Scientist: The target is uroporphyrinogen-III synthase from Archaeoglobaceae.

Target sequence: MRVAVFRPEEYLSGTADLLRSQGYDVLAVPMIGIEENDVSVRDADFTVITSQTAARIALKKNLLRGTIIAIGPKTRDVLGRESLLPSKYDSKTLYEEFREMVAGKKVNLLRSDRGDPVLNKLSEVCDLKEYQLYRIVPLKGTMQKEAVREIAGGRVDAVIFSSSMIAESFMENAREINLFERVVGQLNRIVTVAIGPPTAGKLKNFGVKALIPEEYTLDGVISLLKRLQSA

Starting minibinder: MSDRDGEDDDFLTPEEIRDEIDLLIDQLDLSPEQVERYSKEFERETGVSLDSISQDPNSGKPFSKLAKLFIAMAKAE

Structure prediction before any mutation:
């Protein structure tokens, strides 16, 4: 049984290895990626980091300045240094709890292009500068087009869509090479699995009916695939 | 894979979780009042806020739990 999986690159090999350990032949191709922006930052009294991805980029590019405020403990763990945390790990709580501490100070806010706008309100009390370190992008290269052709050609027995972003990127790649209708036909003929209802709903809008596992997790998907093989 | 347990609990990255939650809310046609009420119930049950699972998710299965709770509550309406 040949299974296609499209997780982001940093998780793709681990997912593929797990599926291979279960006896599957795996077509592993990323459909979304991280596009890093070329940024340099000013000196500042505080740096606010609001994602693990932003933390990794900030370390790699030496972007941390002054006292570090991290959105939560997993982001702090990526940074590997002393960081202040809000009592709840969301942008609203970070704003509410730190707005007085940063008042009148220079604050660098490091995040993606899609950050929570509540933190923009910090500019009312401090000298705030946002640095957009990265964005999530659909991947539109040769590897993605080859995965589309493998599915359209009937050479894949099952496909796992682990998010709506991935489903959208895959179907847009199919449109770009005029294989959309053929891919829809094949995905309705083979075992197509969506991680959960939002992804399944996205696929339904493309005309694809997907199976949903009992648990919206990798283990749930594997359990579903194994049940279908034994039937 | 050696690091599967912590990173693969939800099979989604934090950035993907954000989009998935937004799409779930839209597909269930939830009002802002329903989102607030369901989010409070999620926080009561799990100890974490809805917004935190897309920004600094813990190592549990927070998206799976949130999705099942929201769907169950929407059906009960």
């Amino acid at each position: 049984m040949r299974v296609a999986v499209f997780r982001p690159e940093e998780y793709l090999s681990g997912t593929a290895d797990l599926l291979r350990s279960q006896g599957y032949d795996v077509l592993a191709v990323p459909m979304i990626g991280i596009e890093e922006n070329d940024v340099s930052v000013r000196d500042a009294d505080f740096t606010v980091i609001t994602s693990q991805t932003a933390a990794r980029i900030a370390l790699k590019k030496n972007l941390l300045r002054g006292t570090i405020i991290a959105i939560g403990p997993k982001t702090r763990d990526v940074l590997g240094r002393e960081s202040l945390l809000p009592s709840k790990y969301d942008s609203k709580t970070l704003y509410e709890e730190f707005r007085e501490m940063v008042a009148g100070k220079k604050v660098n806010l490091l995040r993606s292009d899609r950050g929570d706008p509540v933190l923009n309100k910090l500019s009312e009390v401090c000298d705030l500068k946002e640095y957009q370190l990265y964005r999530i992008v659909p991947l539109k290269g040769t590897m993605q087009k080859e995965a589309v052709r493998e599915i359209a050609g009937g050479r894949v027995d099952a496909v796992i869509f682990s998010s709506s972003m991935i489903a959208e990127s895959f179907m847009e790649n199919a449109r770009e090479i005029n294989l959309f209708e053929r891919v829809v036909g094949q995905l309705n003929r083979i075992v197509t699995v969506a991680i959960g209802p939002p992804t399944a709903g996205k696929l339904k809008n493309f005309g694809v009916k997907a199976l949903i596992p009992e648990e919206y997790t990798l283990d749930g998907v594997i359990s579903l695939l194994k049940r279908l093989q034994s039937a | 894979m050696s690091d599967r347990d912590g990173e693969d609990d939800d099979f989604l990255t934090p950035e993907e979780i954000r989009d998935e939650i937004d799409l779930l809310i839209d597909q269930l046609d939830l009002s802002p009042e329903q989102v607030e009420r369901y989010s409070k119930e999620f926080e009561r049950e799990t100890g974490v806020s809805l917004d935190s699972i897309s920004q600094d998710p813990n190592s549990g299965k927070p998206f799976s739990k949130l999705a099942k709770l929201f769907i169950a509550m929407a059906k009960a309406e």

All structures and binding changes here are computed predictions, unconfirmed by measurement.

Does D8W/Q27M strengthen binding to the target?

Colleague: No, predicted binding gets weaker, so the start is kept. Binder Gln27 hydrogen-bonds to the backbone of target Pro198; methionine gives up that bond and rests against Pro197, which may explain the loss. Binder position 8 makes no lasting contact either way.

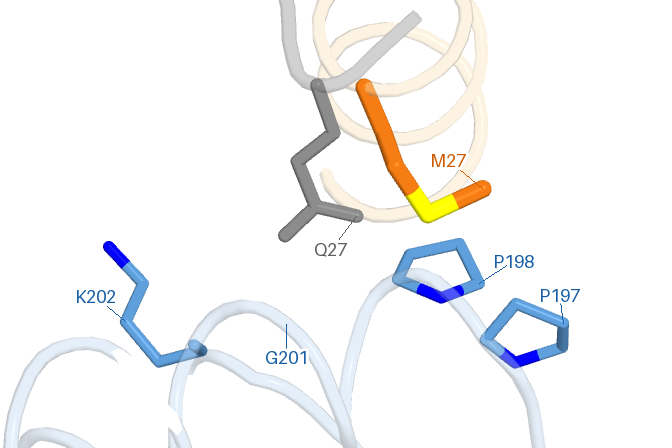
Q27M near target Pro197 and Pro198, with the old side chain gray, the new orange and target residues blue. Throughout, dashed lines are the polar contacts of just the one model drawn; the discussion ignores those that don't recur across predictions.

Scientist: Would R4Y/P14D/A67T make the binder better?

Colleague: Probably not; it looks far worse. The binder shifts, losing Arg4's salt bridge to target Asp219 and Ala67's contact with target Tyr216. None of the new residues engages steadily, and their effects cannot be separated.

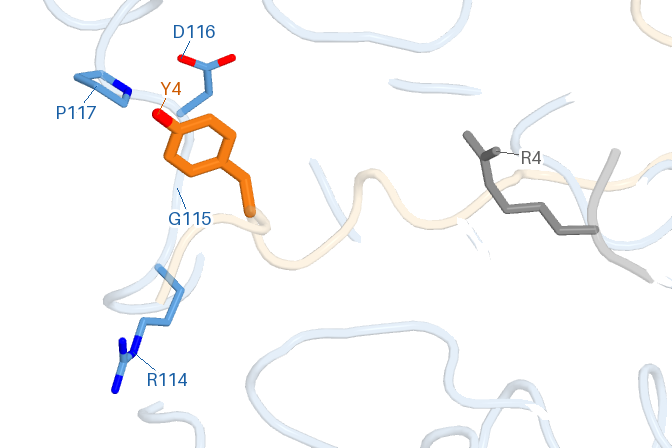
R4Y near target Arg114 and Asp116, with the old binder laid onto the new pose.

Scientist: Is E20Y/S49V/P57D favourable or unfavourable for binding?

Colleague: Strongly unfavourable, by prediction. Binder Glu20 hydrogen-bonds to target Ser164 and Thr199, whereas tyrosine only leans on Pro198; that polar site probably prefers a carboxylate. The other mutations lose hydrogen bonds to target Asp90 and Lys74.

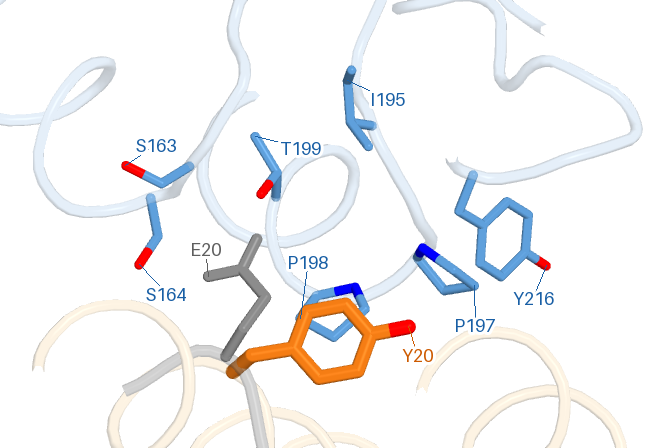
E20Y beside target Ser164, Pro198 and Thr199.

Scientist: Does F11W/E16R/L23K strengthen binding?

Colleague: No, predicted binding gets much weaker. The binder cannot be placed reliably, so explanations are tentative. Tryptophan may crowd the pocket around target Ile195 and Leu218, arginine may disrupt the bond to target Ser163, and lysine may repel target Lys202.

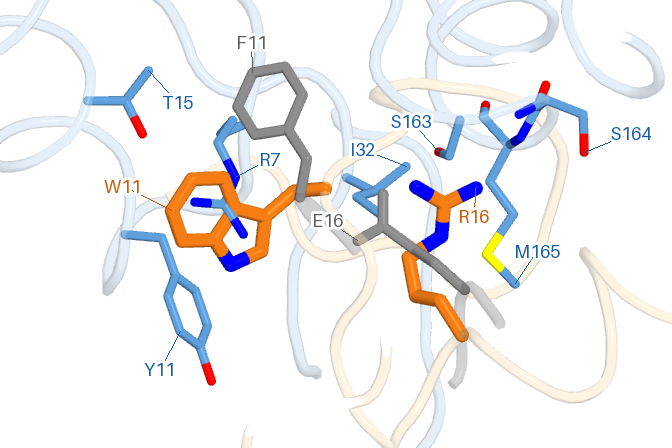
F11W/E16R laid onto the earlier pose, near target Arg7, Ile32 and Ser163.

Scientist: Would E7N/L23E improve the binder?

Colleague: Probably not; it looks unchanged, so we keep the start. Binder Glu23 still touches target Pro198 and replaces leucine's packing against target Lys202 with a salt bridge, perhaps an even trade. Binder Asn7 only grazes target Lys74.

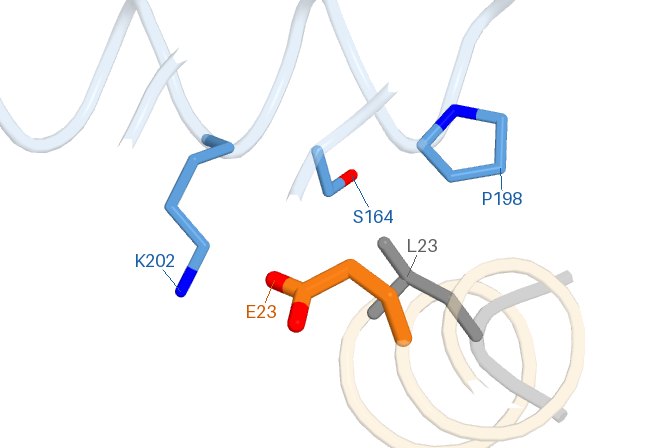
L23E beside target Pro198 and Lys202.

Scientist: Is E15W/Q55K favourable or unfavourable?

Colleague: Unfavourable, in the prediction. Binder Trp15 finds nonpolar contacts, including target Pro8 and Ile32, but forfeits glutamate's hydrogen bonds to Thr53 and Tyr134. Binder Lys55 trades bonds to target Ser91 for contact with target Ile71. The added packing apparently cannot repay the polar losses.

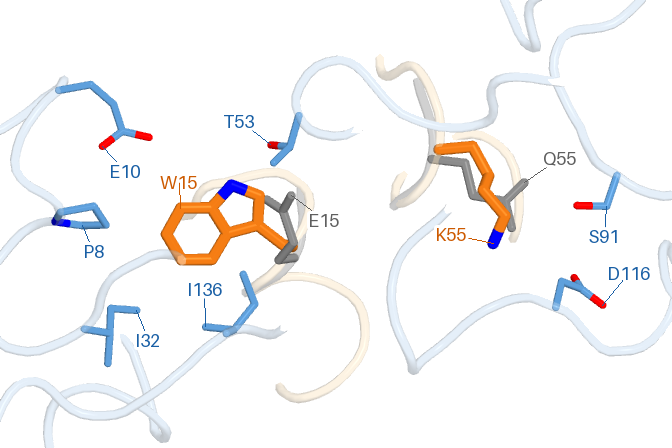
E15W/Q55K with target Pro8, Thr53, Ser91 and Ile136.

Scientist: Does L12M/D56M strengthen binding?

Colleague: No, predicted binding stays about the same. Binder residue 12 moves from target Ser163 to Ile195. Binder Met56 loses aspartate's bonds to target Thr75 but holds Lys74 through its own backbone. A new salt bridge from binder Asp10 to that lysine may compensate.

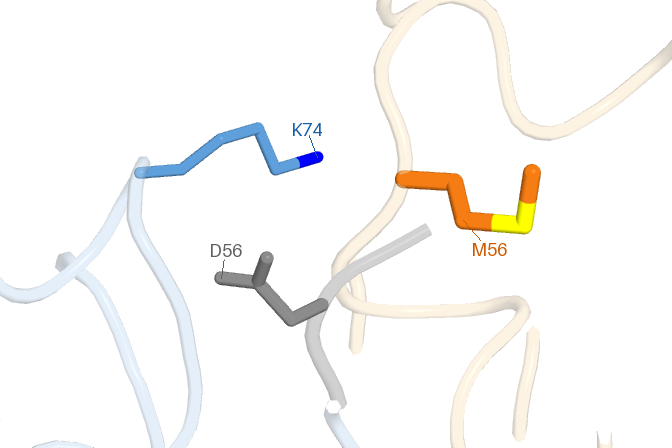
D56M near target Lys74, with the old binder laid onto the new pose.

Scientist: Would L12M/E15D make the binder better?

Colleague: Probably not; it looks unchanged. Binder Met12 touches target Ser163 as leucine does, and binder Asp15 keeps the hydrogen bonds to target Thr53 and Tyr134. A shorter acid seems adequate here.

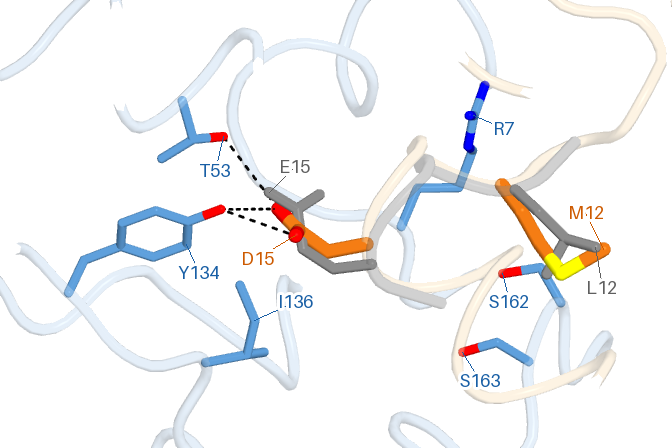
L12M/E15D with target Thr53, Tyr134 and Ser163.

Scientist: Is E7P/E16Y/E20D favourable or unfavourable?

Colleague: It is predicted to be very unfavourable. Binder Tyr16 reaches target Ile136 and Met165 but loses the hydrogen bond to Ser163. Binder Asp20 holds target Ser164 but misses Thr199. These polar losses probably outweigh the new packing, including binder Pro7 against target Leu18.

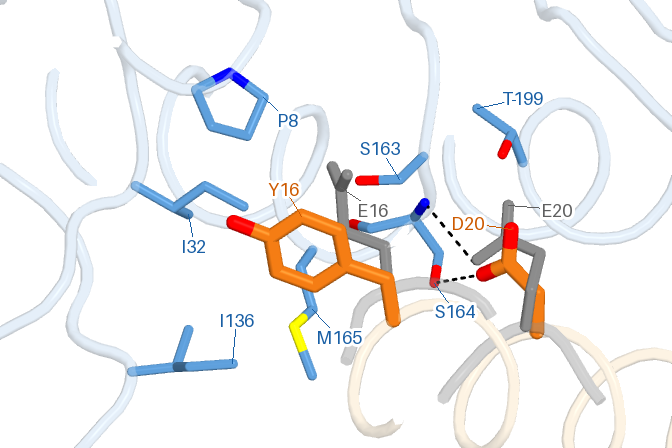
E16Y/E20D near target Ser163, Ser164 and Thr199.

Scientist: Does D9N/R18D/I71L strengthen binding?

Colleague: No, computed binding stays about the same, and the start remains the best design so far. Binder Asn9 gains hydrogen bonds to the backbone of target Leu218 and Asp219, perhaps offset by losing binder Arg18's bond to target Arg114. Binder Leu71 preserves the contact with target Pro197.

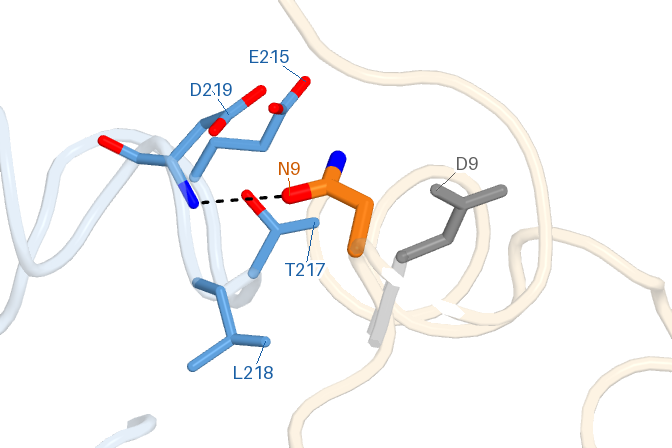
D9N beside target Thr217, Leu218 and Asp219.

Scientist: Would F11L/A67S make the binder better?

Colleague: Probably, yes, and both mutations carry forward. Binder Leu11 fills less of the pocket than phenylalanine but retains target Arg7, Ile195, Thr217 and Leu218. Binder Asp9 now bonds to Leu218's backbone, suggesting the smaller residue lets the loop settle. Binder Ser67 only brushes target Tyr216, where alanine packs. Neither mutation can take sole credit.

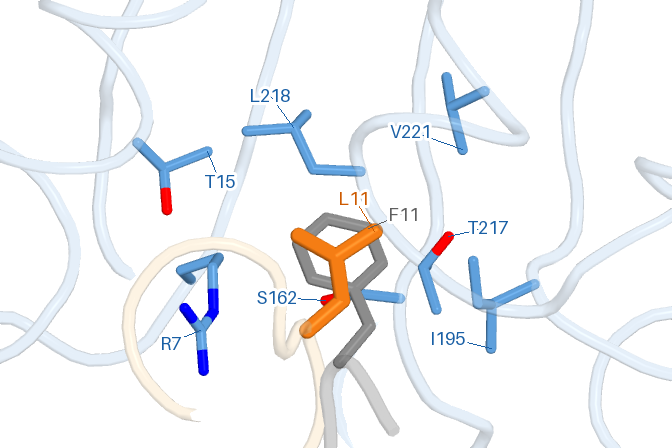
F11L among target Arg7, Ile195, Thr217 and Leu218.

Scientist: Is P14D/D56E favourable or unfavourable?

Colleague: Strongly unfavourable, by prediction. Binder Asp56 hydrogen-bonds to the backbone of target Lys74 and Thr75, near a helix start where a longer acid may fit poorly. Neither new residue holds the target, and the binder shifts.

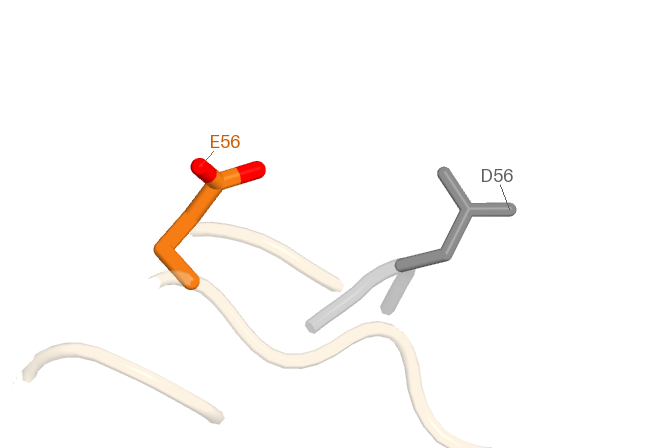
D56E, with the old binder laid onto the new pose and no target residue close enough to draw.

Scientist: Does E15D/E20D/Q55N strengthen binding?

Colleague: No, predicted binding gets weaker. Each side chain shortens: binder Asp15 loses target Thr53, and binder Asn55 loses target Ser91. Binder Asp20 still bonds to target Ser164 and Thr199 but misses the latter's backbone. Small losses of reach may add up.

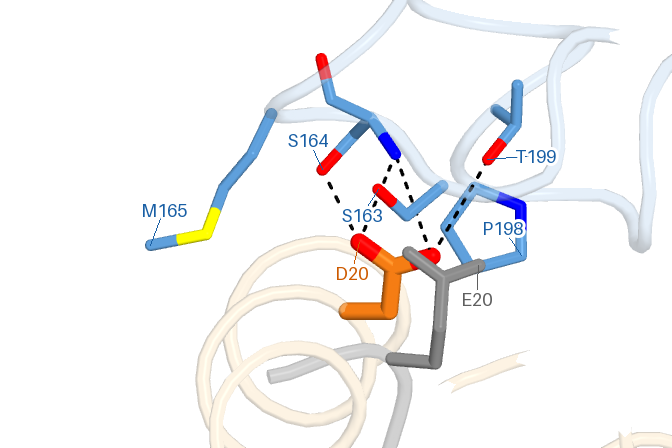
E20D beside target Ser164 and Thr199.

Scientist: Would E15Y/S67Q improve the binder?

Colleague: Probably not; it looks far worse. Like tryptophan, binder Tyr15 makes nonpolar contacts without bonding to target Thr53 or Tyr134. Binder Gln67 gains packing against target Pro198 and Tyr216, but binder Asp9 releases target Leu218. The missing hydrogen bonds plausibly dominate.

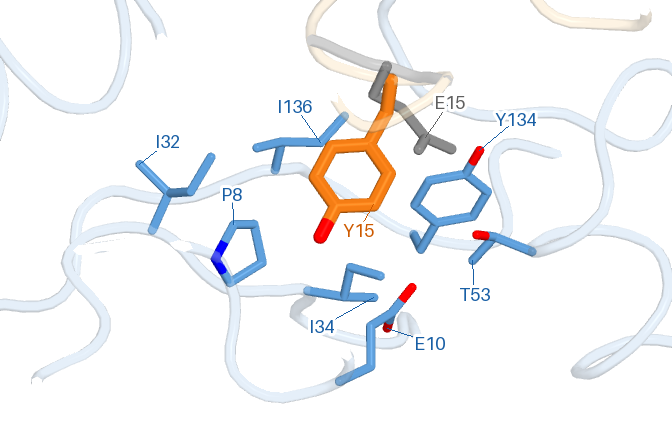
E15Y near target Thr53, Tyr134 and Ile136.

Scientist: Is L23W/D51F favourable or unfavourable?

Colleague: Very unfavourable, as modelled. Binder Trp23 keeps target Pro198 and Lys202, even adding a hydrogen bond, while binder Phe51 leaves target Asp90 for Asp116 and Val118. These local contacts hardly explain the drop, though binder Arg4 also loses its salt bridge.

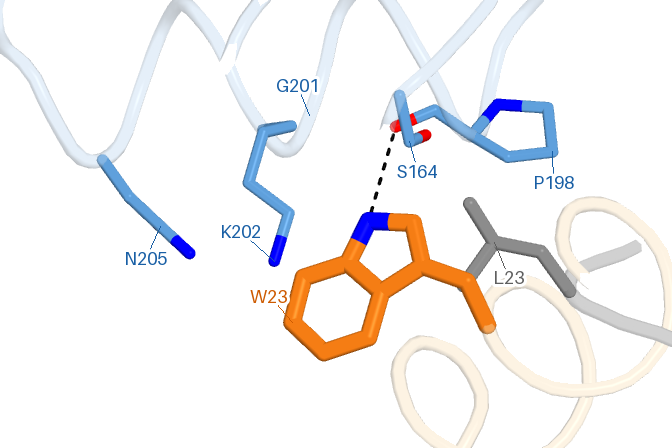
L23W beside target Pro198 and Lys202.

Scientist: Does P14D/L50K/S64T strengthen binding?

Colleague: Yes, it is predicted to, and this becomes the best design so far. Binder Asp14 hydrogen-bonds to target Gln52, which proline only skims. Binder Thr64 adds a bond to target Tyr216's backbone, while binder Lys50 has no stable target partner. Binder Gln55 also moves from target Ser91 to Lys74 and Thr75. The new bonds may help, but P14D also appears in two much poorer steps, so context seems to matter.

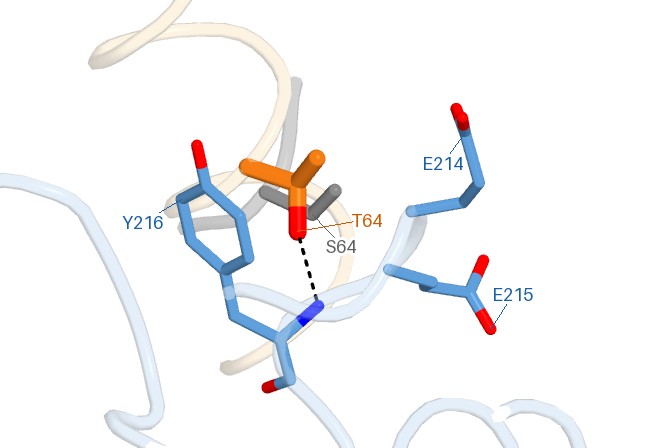
S64T beside target Glu214, Glu215 and Tyr216.

Scientist: Would D8T/E15K/K61E make the binder better?

Colleague: Probably not; it looks far worse. Binder Lys15 loses the bonds to target Thr53 and Tyr134 and sits near Arg114, where repulsion is likely. Binder Glu61 largely loses lysine's contact with target Glu215, and binder Thr8 finds no steady partner.

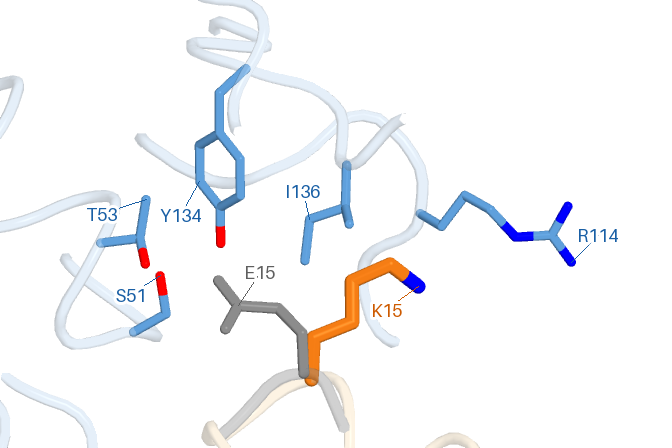
E15K near target Thr53, Arg114 and Tyr134.

Scientist: Is S54P/Q55N favourable or unfavourable?

Colleague: Neither; it looks neutral in the prediction and is not kept. Binder Pro54 preserves the backbone bond to target Lys74. Binder Asn55 gives up bonds to target Lys74 and Thr75 but reaches Tyr89's backbone, which may compensate.

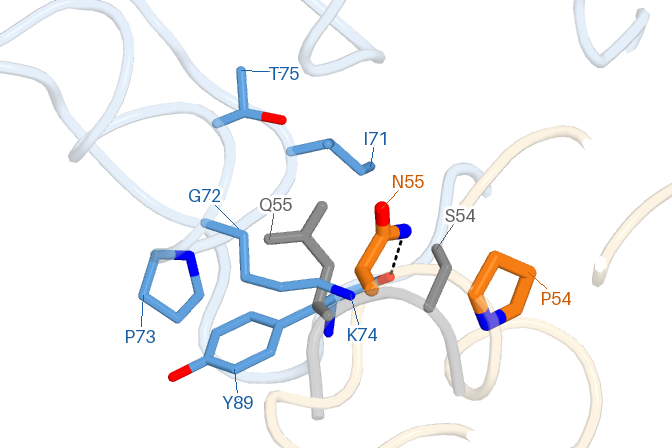
S54P/Q55N near target Lys74, Thr75 and Tyr89.

Scientist: Which design is best overall?

Colleague: The one carrying F11L/P14D/L50K/S64T/A67S, predicted to bind better than the start, with a confidently modelled interface.

Final sequence: MSDRDGEDDDLLTDEEIRDEIDLLIDQLDLSPEQVERYSKEFERETGVSKDSISQDPNSGKPFTKLSKLFIAMAKAE

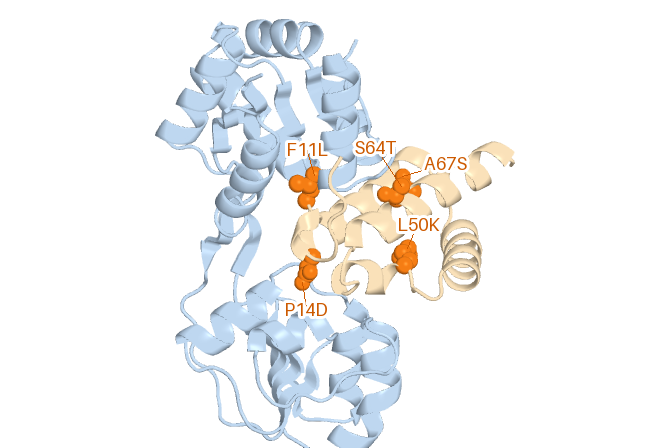
The final complex, with the target pale blue, the binder pale orange and side chains that differ from the start as orange spheres.

Scientist: What does this target want from a binder?

Colleague: The predictions favour acids along the binder's first helix: Glu15 for target Thr53 and Tyr134, Glu16 for target Ser163, and Glu20 for target Ser164 and Thr199. Aspartate can serve at 15, but both steps that shorten residue 20 fare worse.

Around these, the favoured binder sets Leu11 against target Ile195 and Leu218, with its Asp9 bonding to the nearby backbone. Its Leu23 and Gln27 cover target Pro198, its Thr64 bonds to target Tyr216, and its Gln55 and Asp56 hold the region around target Lys74.

The predictions argue against aromatics at binder positions 15, 16 and 20, positive charge at 15, and glutamate at 56. Because the mutations come in groups, these preferences are inferences, but trading the first helix's hydrogen bonds for bulk repeatedly looks costly.